Recognition of a DUF503 protein by a nanobody

A surface that mixes exposed hydrocarbon with charged groups poses a double problem: a binder must cover the nonpolar parts without burying a charge that has no partner. The site considered here, on a DUF503 domain-containing protein from an Acidobacteriota bacterium, combines strands and loops bearing leucine, valine, tyrosine, arginine and glutamate. All structures and binding outcomes described are computed, and none is measured.

Target sequence: MRSRVVTFSFRTDVSGERQDQILNEIAGWKQIEGASHLNRDAKLGLLQRLCYAYVSHDADTDDVVRRLNEFPEIETASEPPRRHL

Starting nanobody: QVQLQESGGGLVQPGGSLRLSCTASESSLTIVLEGWYRQISGKERELVARILSTGSYTDYSDSVKGRFTITRDNTKNTVYLQMNSLKRGDTAVYYCNALAFLGLIELDIWGQGTQVTVSS

Here is the predicted structure of the unmutated complex.
């Protein structure tokens, strides 16, 4: 079973360098199995600032979302609804 | 419709090597190839290797660390799994997985699978 994913976006005034620093910090959390921009090369600014992270199977996803929303640089974080194709 | 094309499976002797490829079809959706899971007969599908969209993070199950290597080529929309030092316990159907997003809805996309059989 694939790990749960959370998504989050950076505010528009956060530099790419600062975004990378925060992603590296988040990737070090015990509850996180990796975090990255969804598409760094996206032309739409909203998509360019969109990120995702895998949440460890034994972690509380709601707690991860709350921690992410504590960053002033993060505009929003949530667990997306999931559909299988 | 998004399709994941897997290739590279087959029959190999213990100690041998195989290289799996997974290519995503072109789509209007934002698609992120994640990596590979496998299903050993009679067991649940398990993570084998995962690589994030930038290539900055890789994750391997303990059973394959040091033997398997995942890489990606974003210009070809492809992820690769190099499998070295194969053991009979690696026999499984290997599935490519991708995330796609339709707006904020996560779509979980799987390939049809490719058989890897390690037998002497």
């Amino acid at each position: 079973m694939r790990s749960r994913v959370v998504t989050f976006s950076f505010r528009t005034d956060v530099s790419g360098e600062r975004q990378d620093q925060i992603l590296n910090e988040i990737a070090g959390w015990k509850q996180i199995e990796g975090a990255s921009h969804l598409n760094r090369d996206a032309k739409l600014g909203l998509l360019q600032r969109l990120c995702y992270a895998y949440v460890s199977h034994d972690a509380d996803t709601d707690d991860v979302v709350r921690r992410l929303n504590e960053f002033p640089e993060i505009e929003t974080a949530s667990e997306p609804p999931r559909r299988h194709l | 419709q998004v399709q994941l094309q897997e290739s590279g499976g087959g029959l190999v002797q213990p100690g041998g090597s195989l290289r799996l490829s997974c290519t995503a079809s072109e789509s209007s959706l934002t698609i992120v190839l994640e990596g590979w899971y496998r299903q050993i007969s009679g067991k649940e599908r398990e993570l084998v290797a995962r690589i994030l969209s930038t290539g900055s993070y890789t994750d391997y199950s303990d059973s394959v660390k040091g033997r398997f290597t995942i890489t990606r080529d974003n210009t070809k929309n492809t992820v690769y799994l190099q499998m070295n030092s194969l053991k009979r316990g690696d026999t499984a159907v290997y599935y490519c997985n991708a995330l796609a997003f339709l707006g904020l809805i996560e779509l979980d996309i799987w390939g049809q699978g490719t058989q890897v059989t390690v037998s002497s």

Residues are numbered sequentially along each chain, without an antibody numbering scheme. Substitutions always belong to the nanobody, and each mutant is compared with the parent sequence, the best design so far.

1. Leu52Arg replaces a CDR2 leucine that lies against target Gly34, Ala35, Ser36, Tyr52 and Tyr54. The mutant comes out far behind in the prediction. No reliable binding geometry emerges, probably because this uncharged patch accommodates a long, charged side chain poorly.

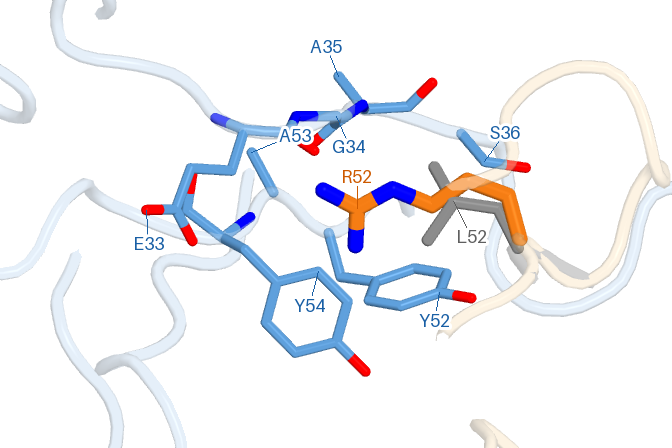
Leu52Arg is overlaid on the earlier pose near target Gly34, Ser36, Tyr52 and Tyr54, with the old side chain gray, the new one orange and the target blue. In every panel, a dashed line is a polar contact in that particular model; the text counts only contacts that most of the models share.

2. Thr54Ser, Leu99Glu and Ile105Val are made together. Thr54 in CDR2 hydrogen-bonds to target Ser36; in CDR3, Leu99 contacts target Arg2 and Tyr52, and Ile105 target Arg83. The prediction puts this mutant ahead, and it becomes the parent sequence. The nanobody shifts: Glu99 forms a salt bridge with target Arg82, Val105 adds target Pro81, and Ser54 loses the hydrogen bond. Nanobody Leu33 and Tyr57 now reach target Tyr54. The gain may reflect this general resettling and cannot be assigned to one substitution.

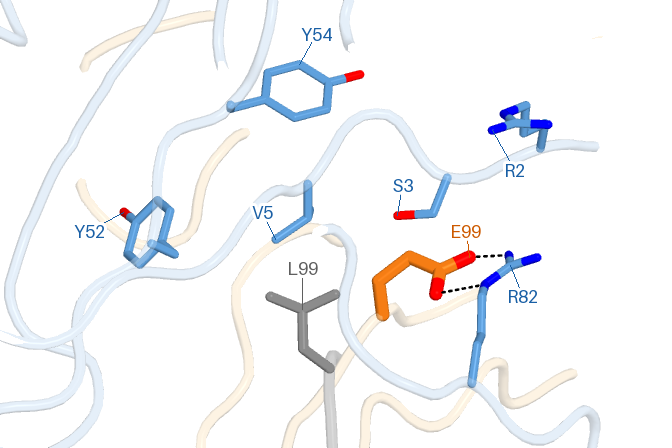
Leu99Glu is shown with target Arg2, Tyr52 and Arg82.

3. Arg50Glu reverses a CDR2 charge that now sits close to target Arg4. This mutant comes out ahead in the prediction and is carried forward. Glu50 pairs with Arg4, and both hydrogen-bonds to and rests against target Tyr54. Turning repulsion into attraction is the likely explanation.

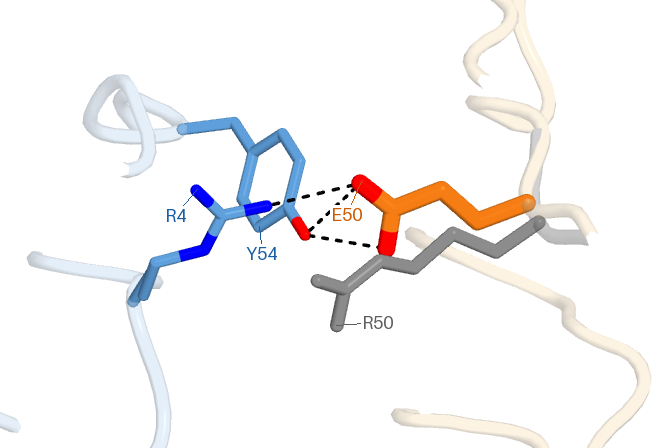
Arg50Glu is shown with target Arg4 and Tyr54.

4. Thr30Tyr, Glu99Gln and Leu107Met alter a CDR1 contact with target Leu38, the salt bridge to target Arg82 and a CDR3 contact with target Leu85, respectively. In the prediction the mutant falls far behind. The pose moves, with Tyr30 hydrogen-bonding to target Asn39 and Gln99 to target Ser3, while Met107 finds no stable partner. The new hydrogen bonds apparently do not compensate for the rearrangement.

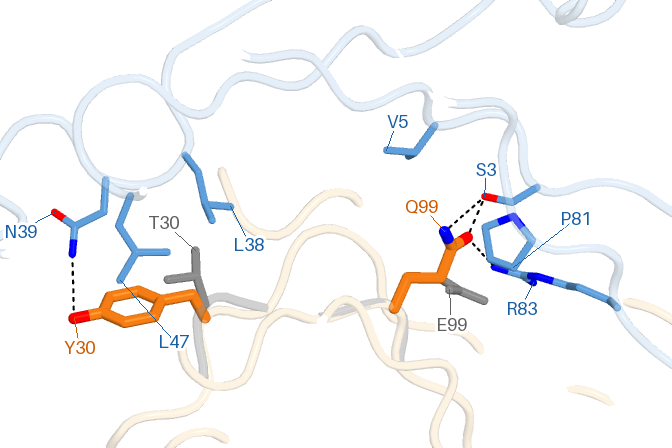
Glu99Gln and Thr30Tyr appear near target Ser3, Leu38, Asn39 and Pro81, with the old binder overlaid on the new pose.

5. Glu99Phe, Val105Ile, Leu107Met and Asp108His all lie in CDR3. Glu99 and Asp108 pair with target Arg82, while Val105 and Leu107 touch target Pro81 and Leu85. Asp108 also hydrogen-bonds to target His84 and, backbone to backbone, to Arg83 and Leu85. The mutant comes out far behind, with no dependable predicted pose. Removing two carboxylates from around one arginine is a plausible cause.

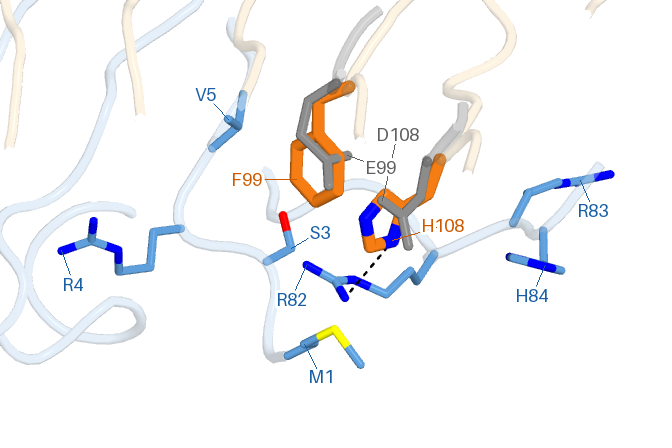
Asp108His and Glu99Phe are shown with target Arg82, Arg83 and His84.

6. Tyr57Gly, Gly103Tyr, Leu104Val and Leu107Ala redistribute bulk. Tyr57 in CDR2 covers target Glu33 and Tyr54. In CDR3, Gly103 grazes target Leu47 and Leu50, Leu104 meets both and Leu46, and Leu107 meets target Leu85. The prediction leaves the mutant far behind. Its placement is uncertain; three shortened side chains presumably sacrifice packing, and losing Gly103 may constrain the loop.

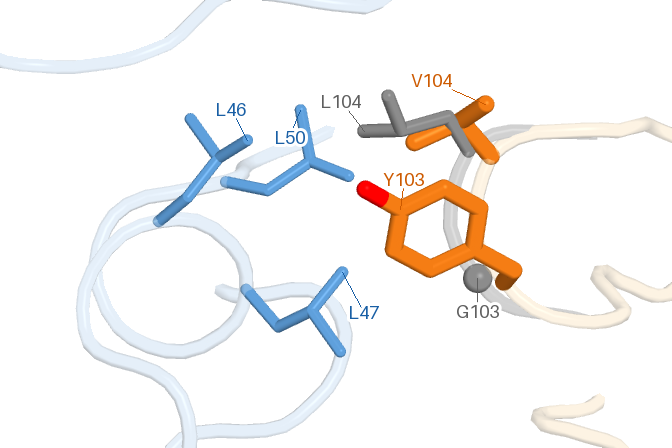
Leu104Val and Gly103Tyr are shown with target Leu46, Leu47 and Leu50.

7. Leu52Phe, Tyr57Arg, Asp108Asn and Ile109Val involve two residues resting on target Tyr54, the aspartate paired with target Arg82, and an isoleucine against target Leu85. This combination ends far behind in the prediction and yields no credible complex. Disturbing the CDR2 and CDR3 contacts simultaneously may leave neither able to hold the pose.

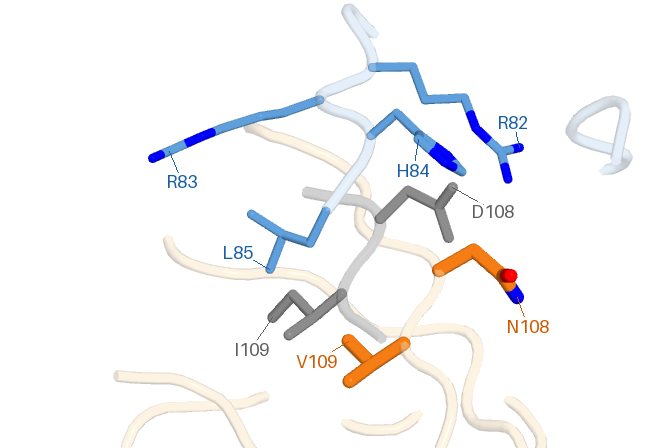
Asp108Asn and Ile109Val are shown with target Arg82, His84 and Leu85.

8. Ser54Met lengthens a side chain that only brushes target Tyr52. Mutant and parent come out about level in the prediction, and the parent is retained. Met54 merely skims target Ser36 and Tyr52, suggesting a tolerant position at the rim.

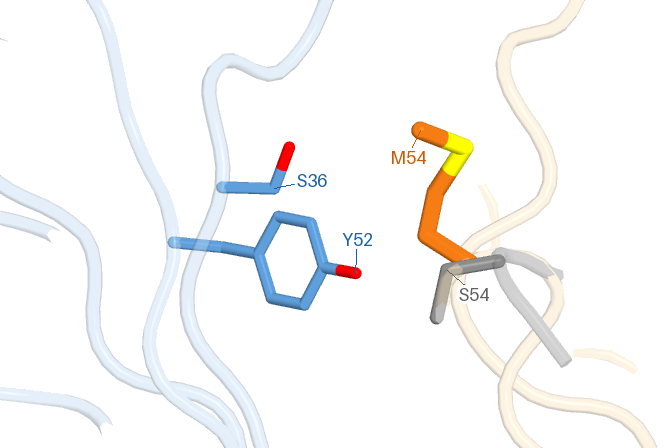
Ser54Met is shown with target Ser36 and Tyr52.

9. Leu104Ile moves the branch point of the side chain lying against target Leu46, Leu47 and Leu50. The mutant comes out behind in the prediction. Of those three, Ile104 keeps only Leu47, so branching nearer the backbone seems to reduce its reach.

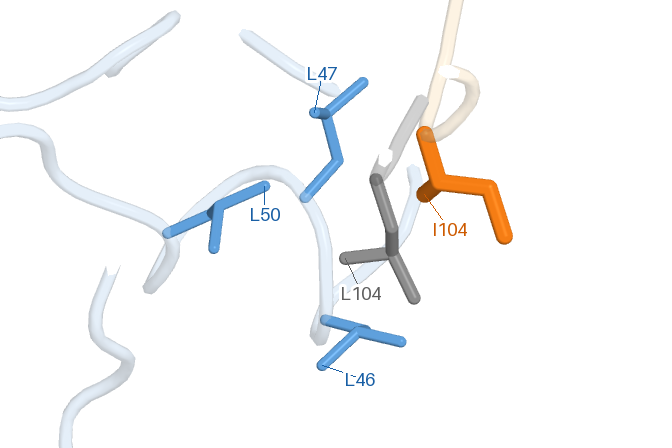
Leu104Ile is shown with target Leu46, Leu47 and Leu50.

10. Glu99Asp shortens an acid paired with target Arg82. The prediction is essentially unchanged, and the parent stays. Asp99 loses the salt bridge and lies loosely by target Ser3 and Val5. That ion pair therefore appears dispensable, perhaps because nanobody Glu106 and Asp108 also serve Arg82.

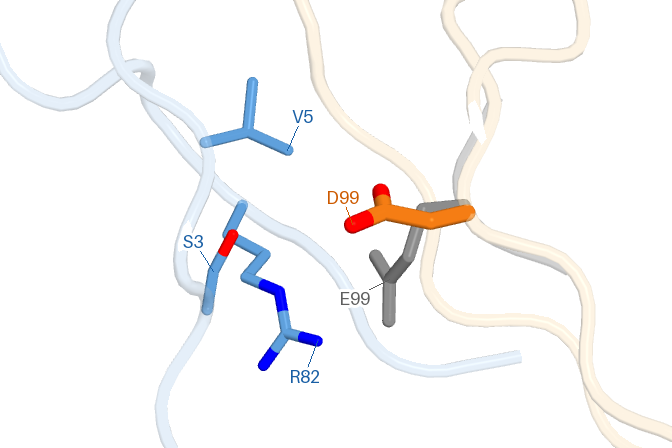
Glu99Asp is shown with target Ser3, Val5 and Arg82.

11. Leu52Phe and Tyr57Trp enlarge two residues on target Tyr54, while Glu99Arg and Asp108Asn replace two partners of target Arg82. The result lies far behind in the prediction, without a well-defined pose. Repulsion near Arg82 and crowding at Tyr54 are both possible.

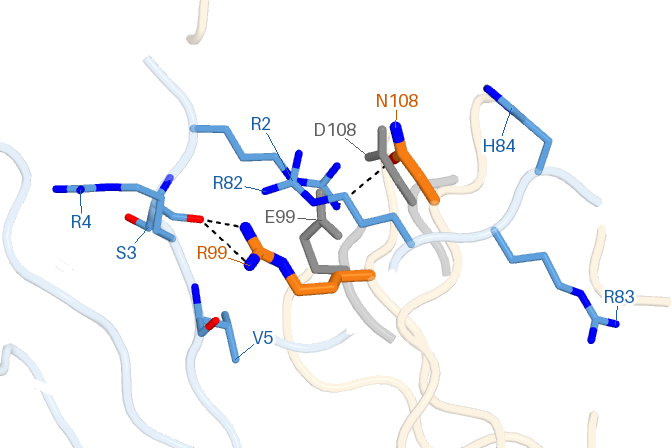
Asp108Asn and Glu99Arg are shown with target Arg4, Arg82 and His84.

12. Glu34Met, Ser54Thr, Leu104Ile and Leu107Tyr are combined. Glu34 in CDR1 has no persistent contact, Ser54 brushes target Tyr52, Leu104 meets the three target leucines, and Leu107 touches target Leu85. The mutant comes out ahead in the prediction and becomes the parent sequence. Tyr107 spans target Arg83 and Leu85, and nanobody Glu106 gains target Val5. Met34 remains unengaged, while Thr54 and Ile104 touch only lightly. Since Leu104Ile alone was unfavorable, the other substitutions probably offset it; the broad Tyr107 ring is a candidate, though it is not tested separately.

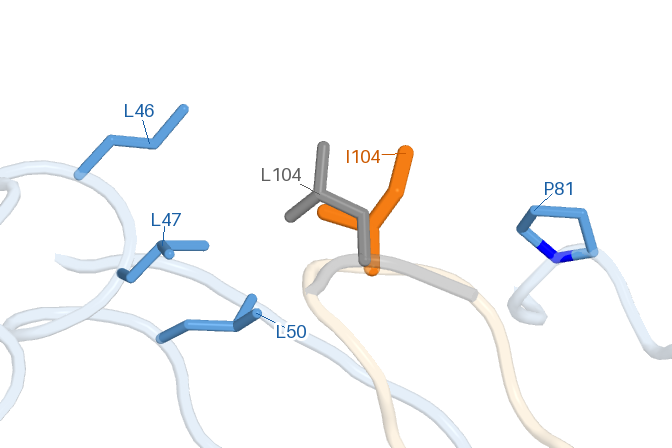
Leu104Ile is shown with target Leu46, Leu47, Leu50 and Pro81.

13. Val32Ile, Leu33Met, Glu50Arg and Gly103Leu come next. The two CDR1 residues contact target Tyr52 and Tyr54, respectively; Glu50 engages target Arg4 and Tyr54; Gly103 skims target Leu38, Leu47 and Leu50. The prediction places the mutant behind. Ile32 adds target Val5 and Tyr54, Met33 stays on Tyr54, and Leu103 reaches Leu47. Arg50 hydrogen-bonds to Tyr54, but the salt bridges to target Arg4 and Arg82 from positions 50 and 99 disappear. The charge reversal likely outweighs the extra packing.

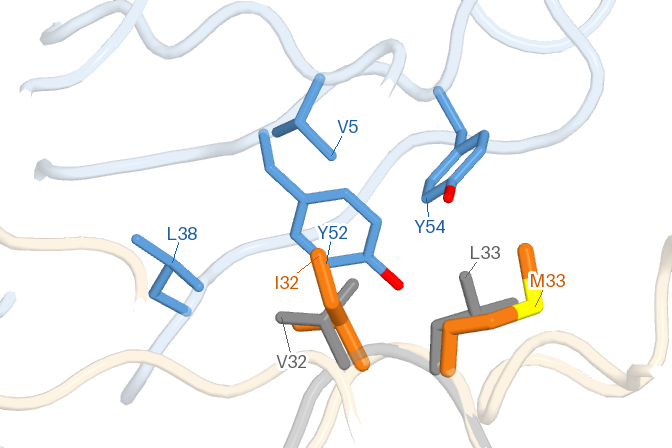
Val32Ile and Leu33Met are shown with target Val5, Tyr52 and Tyr54.

14. Leu33Met, Glu50Arg and Tyr57Phe change three residues in contact with target Tyr54, including the partner of target Arg4. This mutant comes out far behind in the prediction. Met33 keeps its contact, but Arg50 turns to pair with target Glu33, and Phe57 retains only Glu33. The new salt bridge appears a poor exchange for the lost contacts with Arg4 and Tyr54.

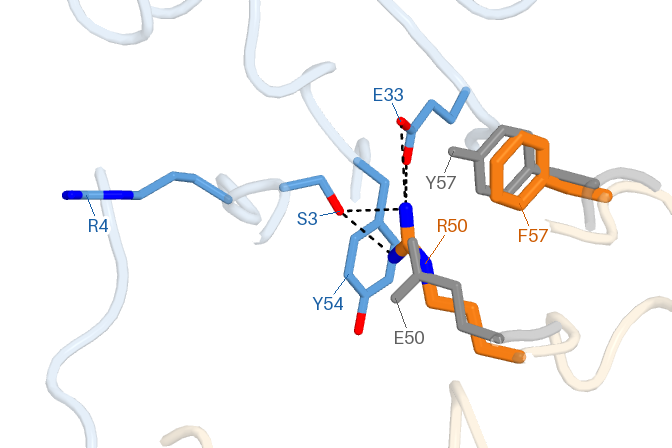
Glu50Arg and Tyr57Phe are shown with target Arg4, Glu33 and Tyr54.

15. Tyr57Asp, Phe101Gly, Tyr107Glu and Asp108Glu remove three rings and lengthen a partner of target Arg82. Tyr57 covers target Glu33 and Tyr54, Phe101 in CDR3 covers target Val5, Thr7, Leu38 and Pro80, and Tyr107 covers target Arg83 and Leu85. The mutant trails far behind in the prediction and has no trustworthy pose. Added negative charge seems unable to replace so much aromatic surface.

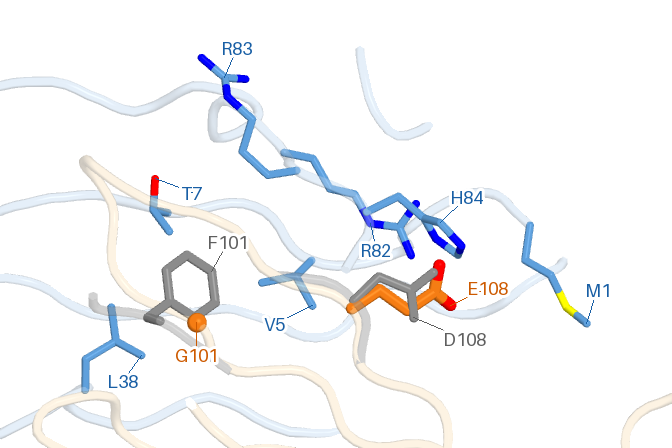
Phe101Gly and Asp108Glu are overlaid on the earlier pose near target Val5, Thr7, Leu38 and Arg82.

16. Leu33Ile, Tyr57Arg, Ile104His and Asp108Phe affect two contacts with target Tyr54, a marginal contact with target Leu50, Pro80 and Pro81, and the acid serving target Arg82 and His84. The prediction puts the mutant far behind. Ile33 stays on Tyr54, His104 meets Pro81, and Arg57 pairs with target Glu33 but leaves Tyr54. Phe108 preserves the backbone hydrogen bonds while losing the salt bridge and the hydrogen bond to His84, which suggests that backbone pairing alone is insufficient.

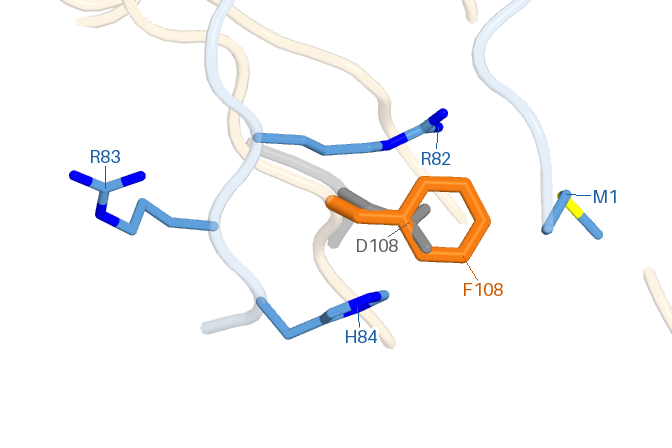
Asp108Phe is shown with target Met1, Arg82, Arg83 and His84.

17. Glu99Asp, Phe101Ile and Glu106Gln alter two acids paired with target Arg82 and the ring over target Val5, Thr7, Leu38 and Pro80. Glu106 also hydrogen-bonds to target Ser3 and to the backbone of Pro81 and Arg83. The mutant comes out far behind in the prediction. Asp99 keeps its salt bridge here, Gln106 keeps its hydrogen bonds but loses the ion pair, and Ile101 gives up Val5 and Pro80. Nanobody Glu50 also leaves target Tyr54. Because Glu99Asp alone was neutral, the other two substitutions are the likelier causes.

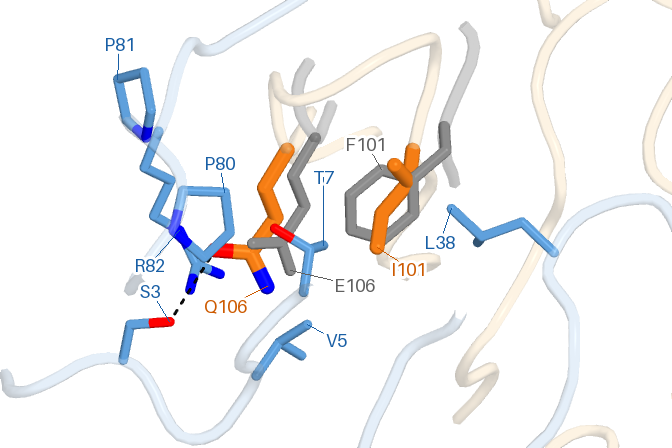
Glu106Gln and Phe101Ile are shown with target Val5, Leu38, Pro80 and Arg82.

The best design overall is mutant 12, which comes out far ahead of the starting nanobody in the prediction and has a confidently modelled interface. It carries Glu34Met, Arg50Glu, Leu99Glu, Leu104Ile, Ile105Val and Leu107Tyr, with position 54 back at threonine.

Final nanobody: QVQLQESGGGLVQPGGSLRLSCTASESSLTIVLMGWYRQISGKERELVAEILSTGSYTDYSDSVKGRFTITRDNTKNTVYLQMNSLKRGDTAVYYCNAEAFLGIVEYDIWGQGTQVTVSS

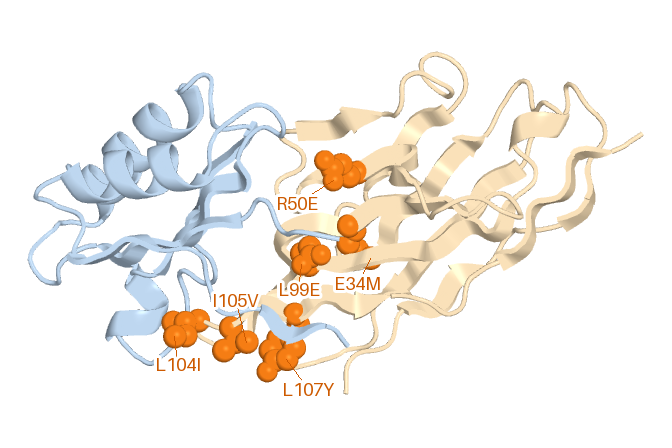
The final complex shows the target in pale blue and the binder in pale orange, with side chains that differ from the start as orange spheres.

The predictions favor acids facing this target's arginines, flanked by nonpolar packing. The clearest preference is for nanobody Glu50 opposite target Arg4 and Tyr54. In CDR3, Glu106 and Asp108 pair with target Arg82 while their backbones bind the stretch from Pro81 to Leu85; position 99 accepts glutamate or aspartate. Phe101 supplies a ring over target Val5, Thr7, Leu38 and Pro80, Tyr107 and Ile109 cover target Leu85, and Leu33, Leu52 and Tyr57 surround target Tyr54. Most of these preferences are inferred from combined substitutions. Nanobody position 54 appears permissive, and at 104 leucine is favored over isoleucine when nothing else changes. The predictions disfavor arginine at 50 or 52, and combinations that neutralize the CDR3 acids or strip away the aromatic rings.